# Minibinder design against a carboxymuconolactone decarboxylase family protein

The target is a carboxymuconolactone decarboxylase family protein from Flaviflexus.

Target sequence: MEKPGRLYIDRQHPLAYRSALEFVDTVKKIADEAGLGRDLVELINVRCSQINRCPSCLKAHVPQLVRAGIDATKIAVIPAWRDVALFSAEERAVLEMAELATELPQARDADARYDEIASVLTPDQVSAAAWIAVAINAFNRISILSGHPVR

Starting binder sequence: QNAYDFFKTKEQIEKFLEYLLEDSGDEELYNEIKEYLDEGKTGEEIFKELEDPIFDFYMMAYVMWSN

Co-folded model of the target and the binder:
């Protein structure tokens, strides 16, 4: 017997979800123009999704990170990125942005962490990374609130 | 207007199907969309027929990745 499911807010109000897809398209174009590669974008997506514990988002984005050239072992150690020598300066900067953006308002040392990111990335890249983090956090929330299944 | 600007034309739908095949491996979603497309349904009609939330996720991931 089927139990009452959660409302899928993306299906309850599809016009809102359509607007969110347009927003993501704009953010993707910003990232492309800033030279923020697909590997860096997907690192942000995966790290935010790990912190928010969004299983459907991880199911969708981890394979995309693999296709962007990051192997399974490197993916598995993403939560410990500060403690390993496997991540480039740019990768560390976008991982820091992902954590900073997702931890608000509880983020510690936010100004110093932002300054470190800005010392590595161009202004366009800093802005693009932040927008990617905002976008994936929004979709994490849509999925979690809706109780989307993983198949 | 189509429900999704990224899922309107046959070409757009076929590109999404290629993405599903290469990345997700979700054969059920792939086959369902392919069948509707072969029946001549528009993107809007396909969207209305699909009630699987997996589609919405893969559409967002696709837009972030390939668009």
């Amino acid at each position: 017997m089927e139990k009452p499911g959660r409302l899928y807010i993306d299906r309850q109000h599809p016009l809102a979800y359509r607007s969110a897809l347009e927003f993501v398209d704009t953010v993707k174009k910003i990232a492309d123009e800033a030279g923020l590669g697909r590997d860096l974008v997907e690192l942000i997506n995966v790290r935010c999704s790990q912190i928010n514990r969004c299983p459907s988002c991880l199911k969708a984005h981890v394979p995309q990170l693999v296709r962007a050239g990051i192997d399974a072992t490197k993916i598995a150690v993403i939560p410990a990125w500060r403690d390993v020598a496997l991540f480039s300066a740019e990768e560390r900067a976008v991982l820091e942005m992902a954590e900073l953006a997702t931890e608000l308002p509880q983020a510690r040392d936010a100004d110093a962490r932002y300054d470190e990111i800005a010392s590595v990335l161009t202004p366009d890249q800093v802005s693009a990374a932040a927008w990617i983090a905002v976008a994936i956090n929004a979709f994490n929330r849509i999925s979690i609130l809706s109780g989307h299944p993983v198949r | 207007q189509n429900a999704y600007d990224f899922f309107k034309t046959k070409e757009q739908i076929e590109k999404f199907l290629e993405y599903l095949l290469e990345d997700s491996g979700d054969e059920e979603l792939y086959n369902e969309i392919k069948e509707y497309l072969d029946e001549g349904k528009t993107g809007e009609e396909i969207f209305k027929e699909l009630e699987d939330p997996i589609f919405d996720f893969y559409m967002m991931a696709y837009v972030m990745w390939s668009n």

Every structure and every effect on binding described here is a computer prediction, not a measurement.

## The binder's fourth helix

Problem 1. The starting design is the first parent. Its W65, in helix 4, lies against target R38, E42, Q64, R67 and A68, with a backbone hydrogen bond to R38. What does W65→H do?

Solution. The result is a large predicted loss, and the candidate cannot be placed reliably on the target. Histidine is aromatic but smaller and more polar, so it probably cannot cover the surface that tryptophan spans.

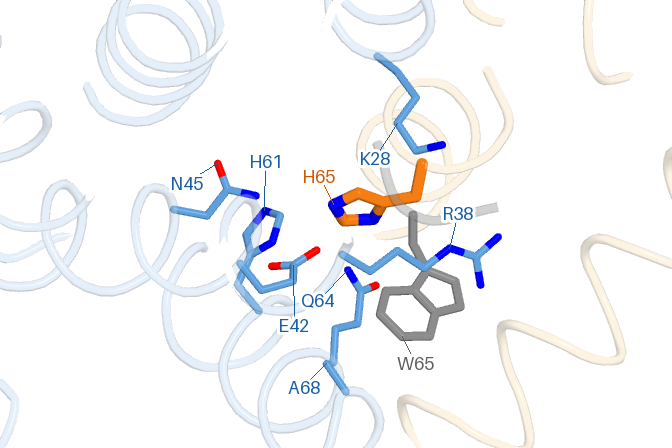
W65→H is overlaid on the parent's pose near target R38, E42 and Q64, with the old side chain gray, the new one orange and target residues blue. Here and below, any dashes link polar atoms that lie close in one sampled model; only those that persist from model to model count as bonds in the text.

Problem 2. Binder Y58, in the same helix, hydrogen-bonds to target K59 and rests on A60. How does Y58→W fare?

Solution. It scores below the parent, with no dependable bound structure. The bulkier ring lacks tyrosine's hydroxyl and may fit less well beside target K59.

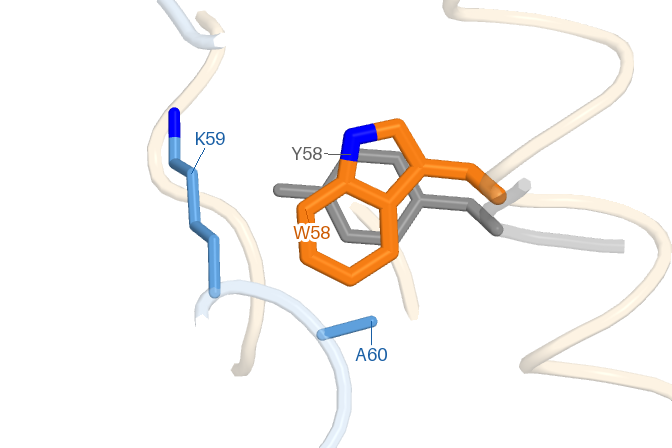
Y58→W is shown with target K59 and A60.

Problem 3. Most of the target residues around binder W65, including R38, E42 and Q64, are polar. What happens with W65→Q?

Solution. The candidate comes out far behind in the prediction, and its position is uncertain. Polar side chains also have carbon stems, and a broad ring likely covers these in a way that glutamine cannot.

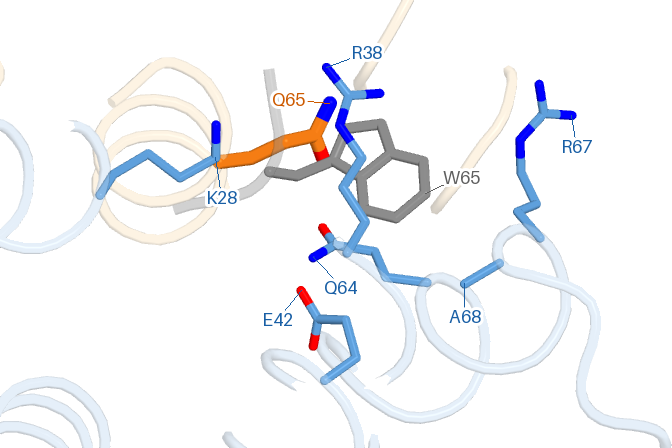
W65→Q is overlaid on the parent's pose among target R38, E42, Q64 and R67.

Problem 4. Binder F57, also in helix 4, touches target S56 and H148. What follows from F57→L?

Solution. A large predicted gain makes this candidate the parent. L57 contacts target S56 and A60, while binder E28 now reaches target R151 and binder I54 meets target P149. In this particular sequence, the smaller hydrophobic side chain may let the helix settle more easily.

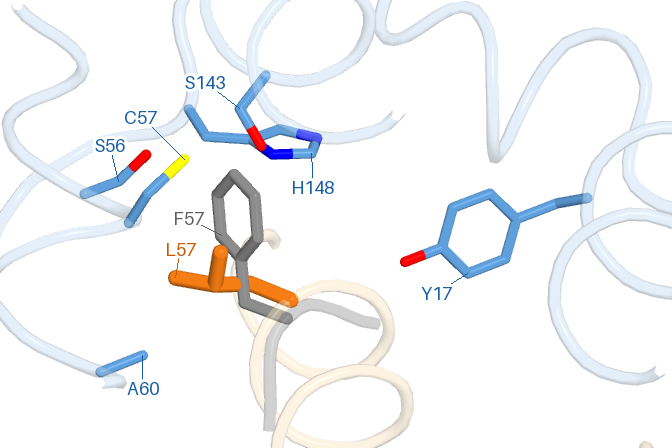
F57→L is shown with target S56, A60 and H148.

## The contacts with target R67 and R151

Problem 5. In helix 1, binder D23 forms a salt bridge with target R67. What is the effect of D23→M?

Solution. The candidate scores about level with the parent, which is kept. M23 lies along target P63, Q64 and R67, so added packing may make up for the missing charge pair.

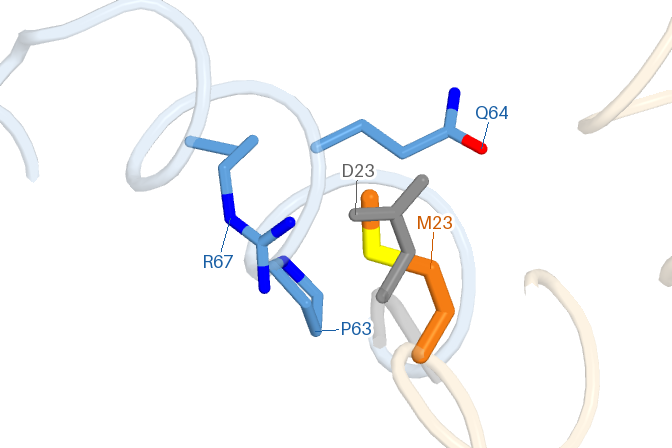
D23→M appears beside target P63, Q64 and R67.

Problem 6. Binder E28 in helix 2 and D52 in a loop both form salt bridges with target R151, while binder F55 in helix 4 grazes target R11. How do E28→Q, D52→G and F55→D perform together?

Solution. They are expected to reduce affinity sharply, and no trustworthy complex emerges. Removing two acidic partners of target R151 is a plausible cause, although a more flexible loop or the new charge at binder position 55 could also matter.

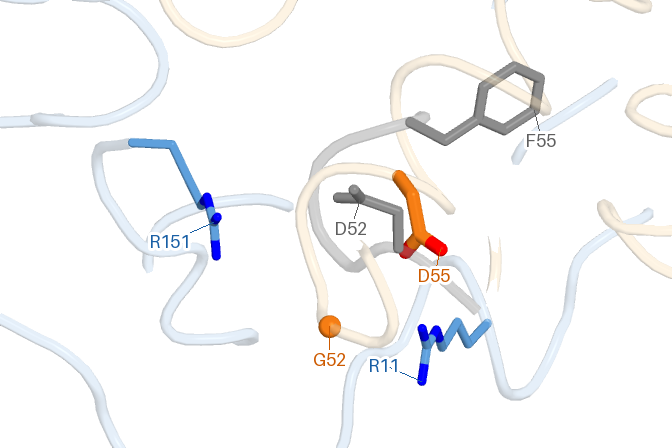
D52→G and F55→D are shown with target R11 and R151.

Problem 7. Binder E22 in helix 1 pairs with target R67. In helix 4, binder M60 touches target L21, V24 and F139, and binder A61 has a backbone hydrogen bond to target Q64. What comes of E22→D, M60→V and A61→H?

Solution. This candidate scores far below the parent, with its binding mode unresolved. Two side chains lose reach while a small one gains bulk, which could create both gaps and crowding. No single change can be blamed.

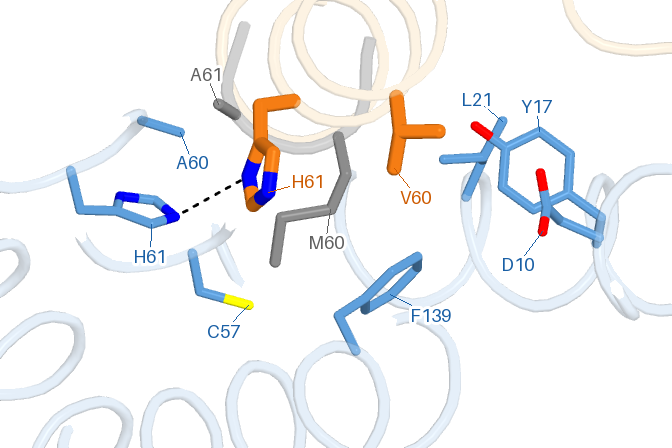
M60→V and A61→H are shown near target L21, A60, H61 and F139.

## Helix 4 and the loops around it

Problem 8. Binder D56 in helix 4 contacts target Y17, makes a backbone hydrogen bond to it, and sits against the like-charged target D10. What does the neutral replacement D56→S do?

Solution. It brings a large predicted loss. S56 hydrogen-bonds to target D10 and keeps the contacts with Y17, so the local contacts do not explain the result. Relieving an apparent repulsion is not enough here.

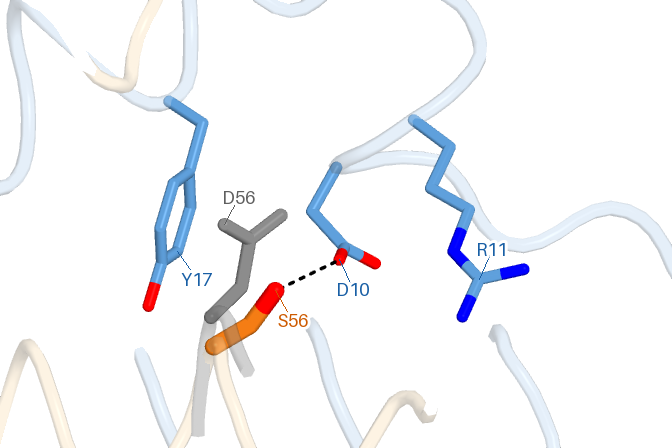
D56→S appears with target D10, R11 and Y17.

Problem 9. Binder Y19 in helix 1 hydrogen-bonds to target Q64, binder loop residue L50 has a backbone hydrogen bond to target R11, and binder L57 touches target S56 and A60. Where do Y19→N, L50→W and L57→H leave the design?

Solution. It falls far behind in the prediction. N19 bonds to target R67 instead, W50 keeps the backbone bond, and H57 retains only target S56. Reduced packing at binder positions 19 and 57 may contribute, but the effects cannot be separated.

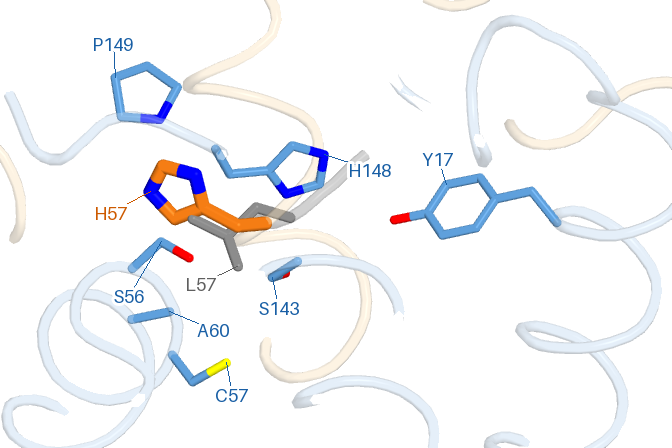
L57→H is shown among target S56, A60 and H148.

Problem 10. Binder M60 sits on the hydrophobic patch of target L21, V24 and F139. How does M60→I compare?

Solution. The change is expected to reduce affinity greatly. I60 still touches target L21 and F139 but trades V24 for Y17. Isoleucine branches close to the backbone, and the site probably suits methionine's longer, more flexible chain.

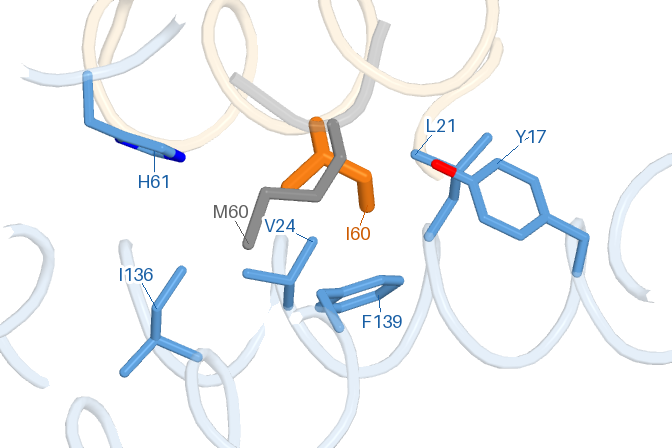
M60→I is shown with target Y17, L21, V24 and F139.

Problem 11. Binder L57 contacts target S56 and A60, and binder S66, just past helix 4, has a backbone hydrogen bond to target K28. What do L57→F and S66→D produce?

Solution. The pair gives a large predicted loss and no reliable placement. L57→F undoes the change from Problem 4, which may account for the loss in this sequence. The share of S66→D is unknown.

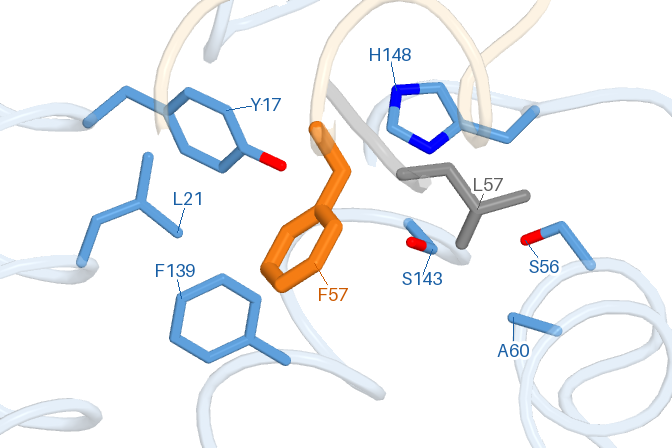
L57→F appears near target S56, A60, F139 and H148.

Problem 12. Binder loop residue K8 lies near the like-charged target R18. Binder Y58 hydrogen-bonds to target K59, and the binder's terminal N67 to target R38. What happens with K8→F, Y58→Q and N67→D?

Solution. The candidate scores far below the parent, and its contacts cannot be read with confidence. Losing tyrosine's fit against target K59 and A60 would agree with Problem 2, though the other changes may contribute.

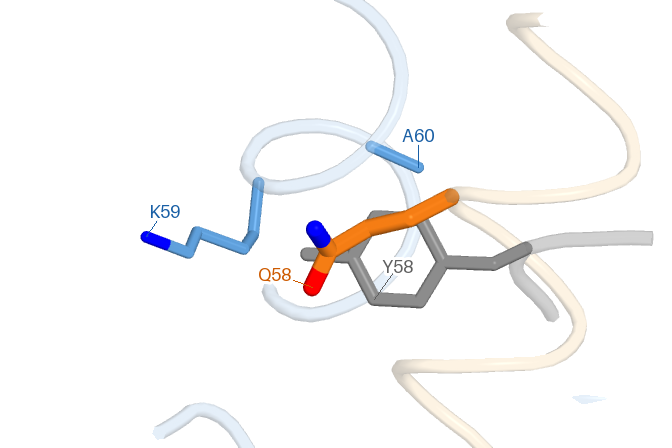
Y58→Q is shown beside target K59 and A60.

Problem 13. Binder A61 has a backbone bond to target Q64, binder M64 touches target V24, V41 and I132, and binder W65 covers the patch around target R38 and E42. How do A61→T, M64→S and W65→D fare?

Solution. A steep predicted loss follows, without a credible docked structure. Two large hydrophobic side chains become small and polar, which likely strips much of the packing from this end of the helix.

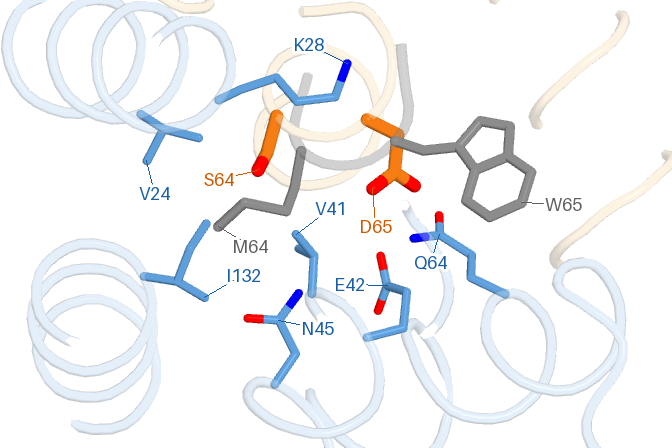
W65→D and M64→S are overlaid on the parent's pose near target V24, V41, E42 and I132.

Problem 14. Binder A61 engages target Q64 through a backbone hydrogen bond. What does A61→N do alone?

Solution. It comes out far behind, and the prediction settles on no clear arrangement. Every larger residue tried here belongs to a losing candidate, so space may be tight. Asparagine also favors helices less than alanine does.

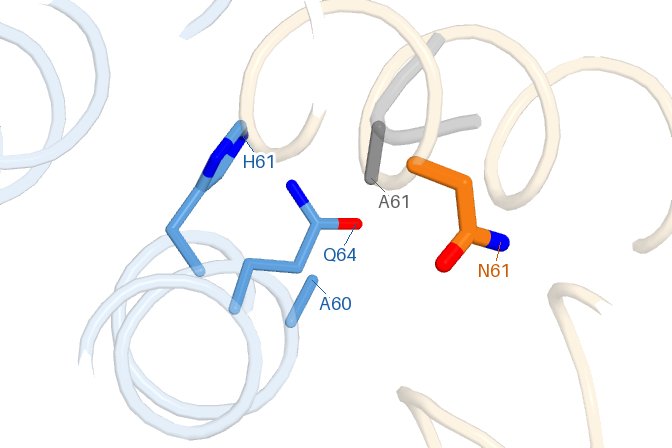
A61→N is overlaid on the parent's pose beside target A60, H61 and Q64.

Problem 15. Along helix 4, binder D56 meets target D10 and Y17, binder M60 meets target L21, V24 and F139, and binder W65 lies by target R38 and E42. What is the effect of D56→Y, M60→I and W65→E?

Solution. Together they are expected to reduce affinity severely, and the complex is poorly defined. M60→I already loses alone, and replacing tryptophan with an acid near target E42 may add to the cost.

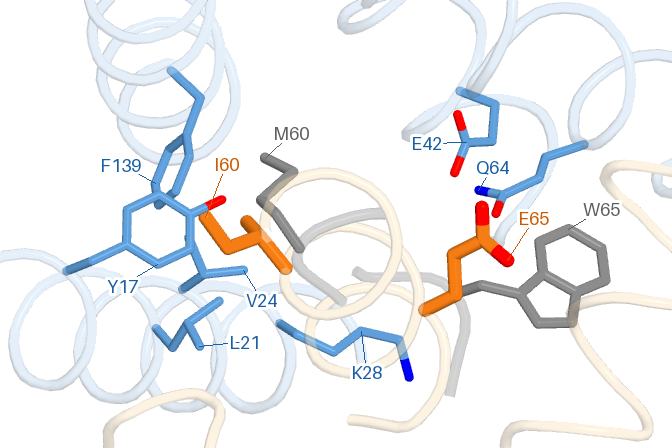
W65→E and M60→I are overlaid on the parent's pose with target L21, K28, E42 and F139.

## Helix 1 and the neighboring contacts

Problem 16. In helix 1, binder D23 pairs with target R67, while binder S24 only brushes target K59. What results from D23→V and S24→Y?

Solution. The candidate scores above the parent and takes its place. V23 rests on target P63 and R67. Y24 lies against target A60 and P63 and hydrogen-bonds to the backbone of A60. The tyrosine plausibly covers surface that serine cannot reach, although neither change is tested alone.

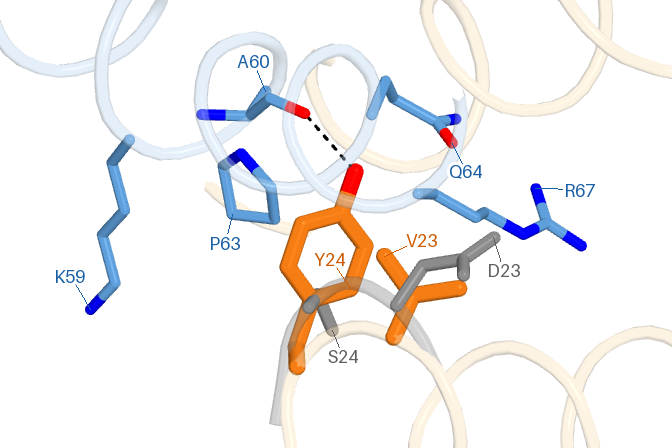
S24→Y and D23→V are shown with target A60, P63 and R67.

Problem 17. Binder loop residue F6 touches target D25, binder V23 touches target P63 and R67, and binder L57 now touches only target S56. How do F6→L, V23→D and L57→F perform?

Solution. They are expected to enhance affinity, and all three pass into the new parent. L6 makes no lasting target contact. D23 regains the salt bridge with target R67 and hydrogen-bonds to target Q64, as binder Y24 now does too. F57 nestles among target S56, C57, F139, I142, S143 and H148.

Phenylalanine is thus more fully enclosed than in the starting design. The contrast with Problems 4 and 11 suggests that its fit depends on the rest of the binder, perhaps on Y24, but the gain belongs to the three changes jointly.

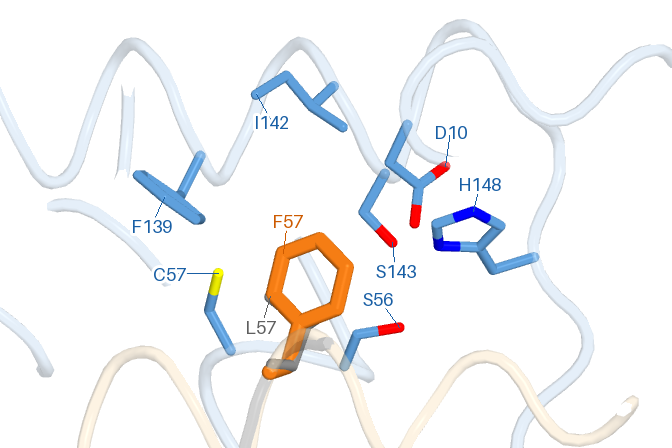
L57→F is shown among target S56, C57, F139, I142, S143 and H148.

Problem 18. Binder E28 and D52 form salt bridges with target R151, and binder loop residue E51 has a marginal contact with target Y8. What do E28→L, E51→T and D52→E do?

Solution. The predicted loss is large, and no bound position is convincing. Leucine removes one charge partner of target R151, and the longer glutamate may misplace another. This echoes Problem 6, again without isolating a cause.

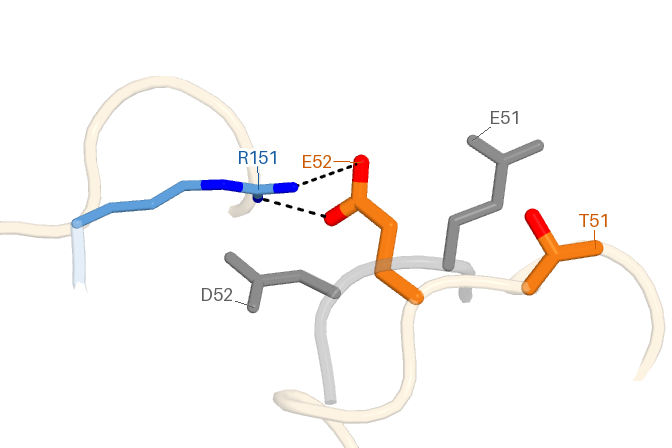
D52→E and E51→T appear with target R151.

Problem 19. Binder D23 bonds to target Q64 and R67, binder L50 has a backbone bond to target R11, and binder Y58 rests on target K59 and A60. What follows from D23→V, L50→S and Y58→P?

Solution. The candidate lands far behind in the prediction, with an uncertain orientation, so the parent stays. Proline removes the aromatic ring and may distort helix 4. Valine at binder position 23 is tolerated in Problem 16, which makes it a less likely cause.

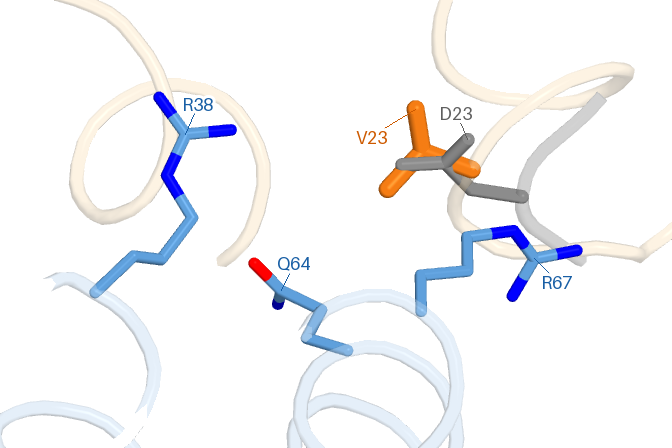
D23→V is shown with target R38, Q64 and R67.

## The whole interface

The best design overall is the candidate from Problem 17, which scores far above the start. Because positions 23 and 57 return to their original residues, it differs from the start only by F6→L and S24→Y.

Final binder sequence: QNAYDLFKTKEQIEKFLEYLLEDYGDEELYNEIKEYLDEGKTGEEIFKELEDPIFDFYMMAYVMWSN

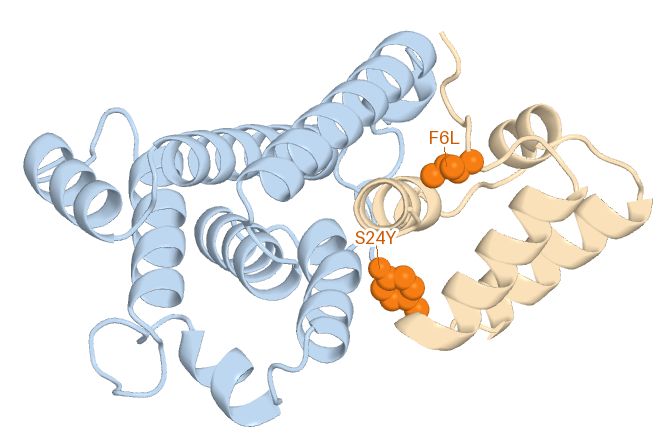
The final complex shows the target in pale blue and the binder in pale orange, with the side chains changed by F6→L and S24→Y as orange spheres.

The predictions favor an interface carried by binder helix 4. They prefer a broad tryptophan at position 65 against target R38, E42 and Q64, a flexible methionine at 60 near target V24 and F139, a small alanine at 61, and tyrosine at 58 beside target K59 and A60. Aspartate is preferred to serine at binder position 56, despite the nearby target D10. Binder position 57 suits a hydrophobic residue, with the choice of leucine or phenylalanine depending on the surrounding sequence.

On the weaker evidence of combined changes, the predictions also favor binder M64 on target V24 and V41, binder Y24 over target A60 and P63, and the binder acids E28 and D52 around target R151. Binder position 23 is more permissive, accepting either a salt bridge or hydrophobic packing at target R67.

The predictions argue against smaller polar residues at binder position 65, branching near the backbone at 60, added bulk at 61, proline within helix 4, and removal of the acids that face target R151.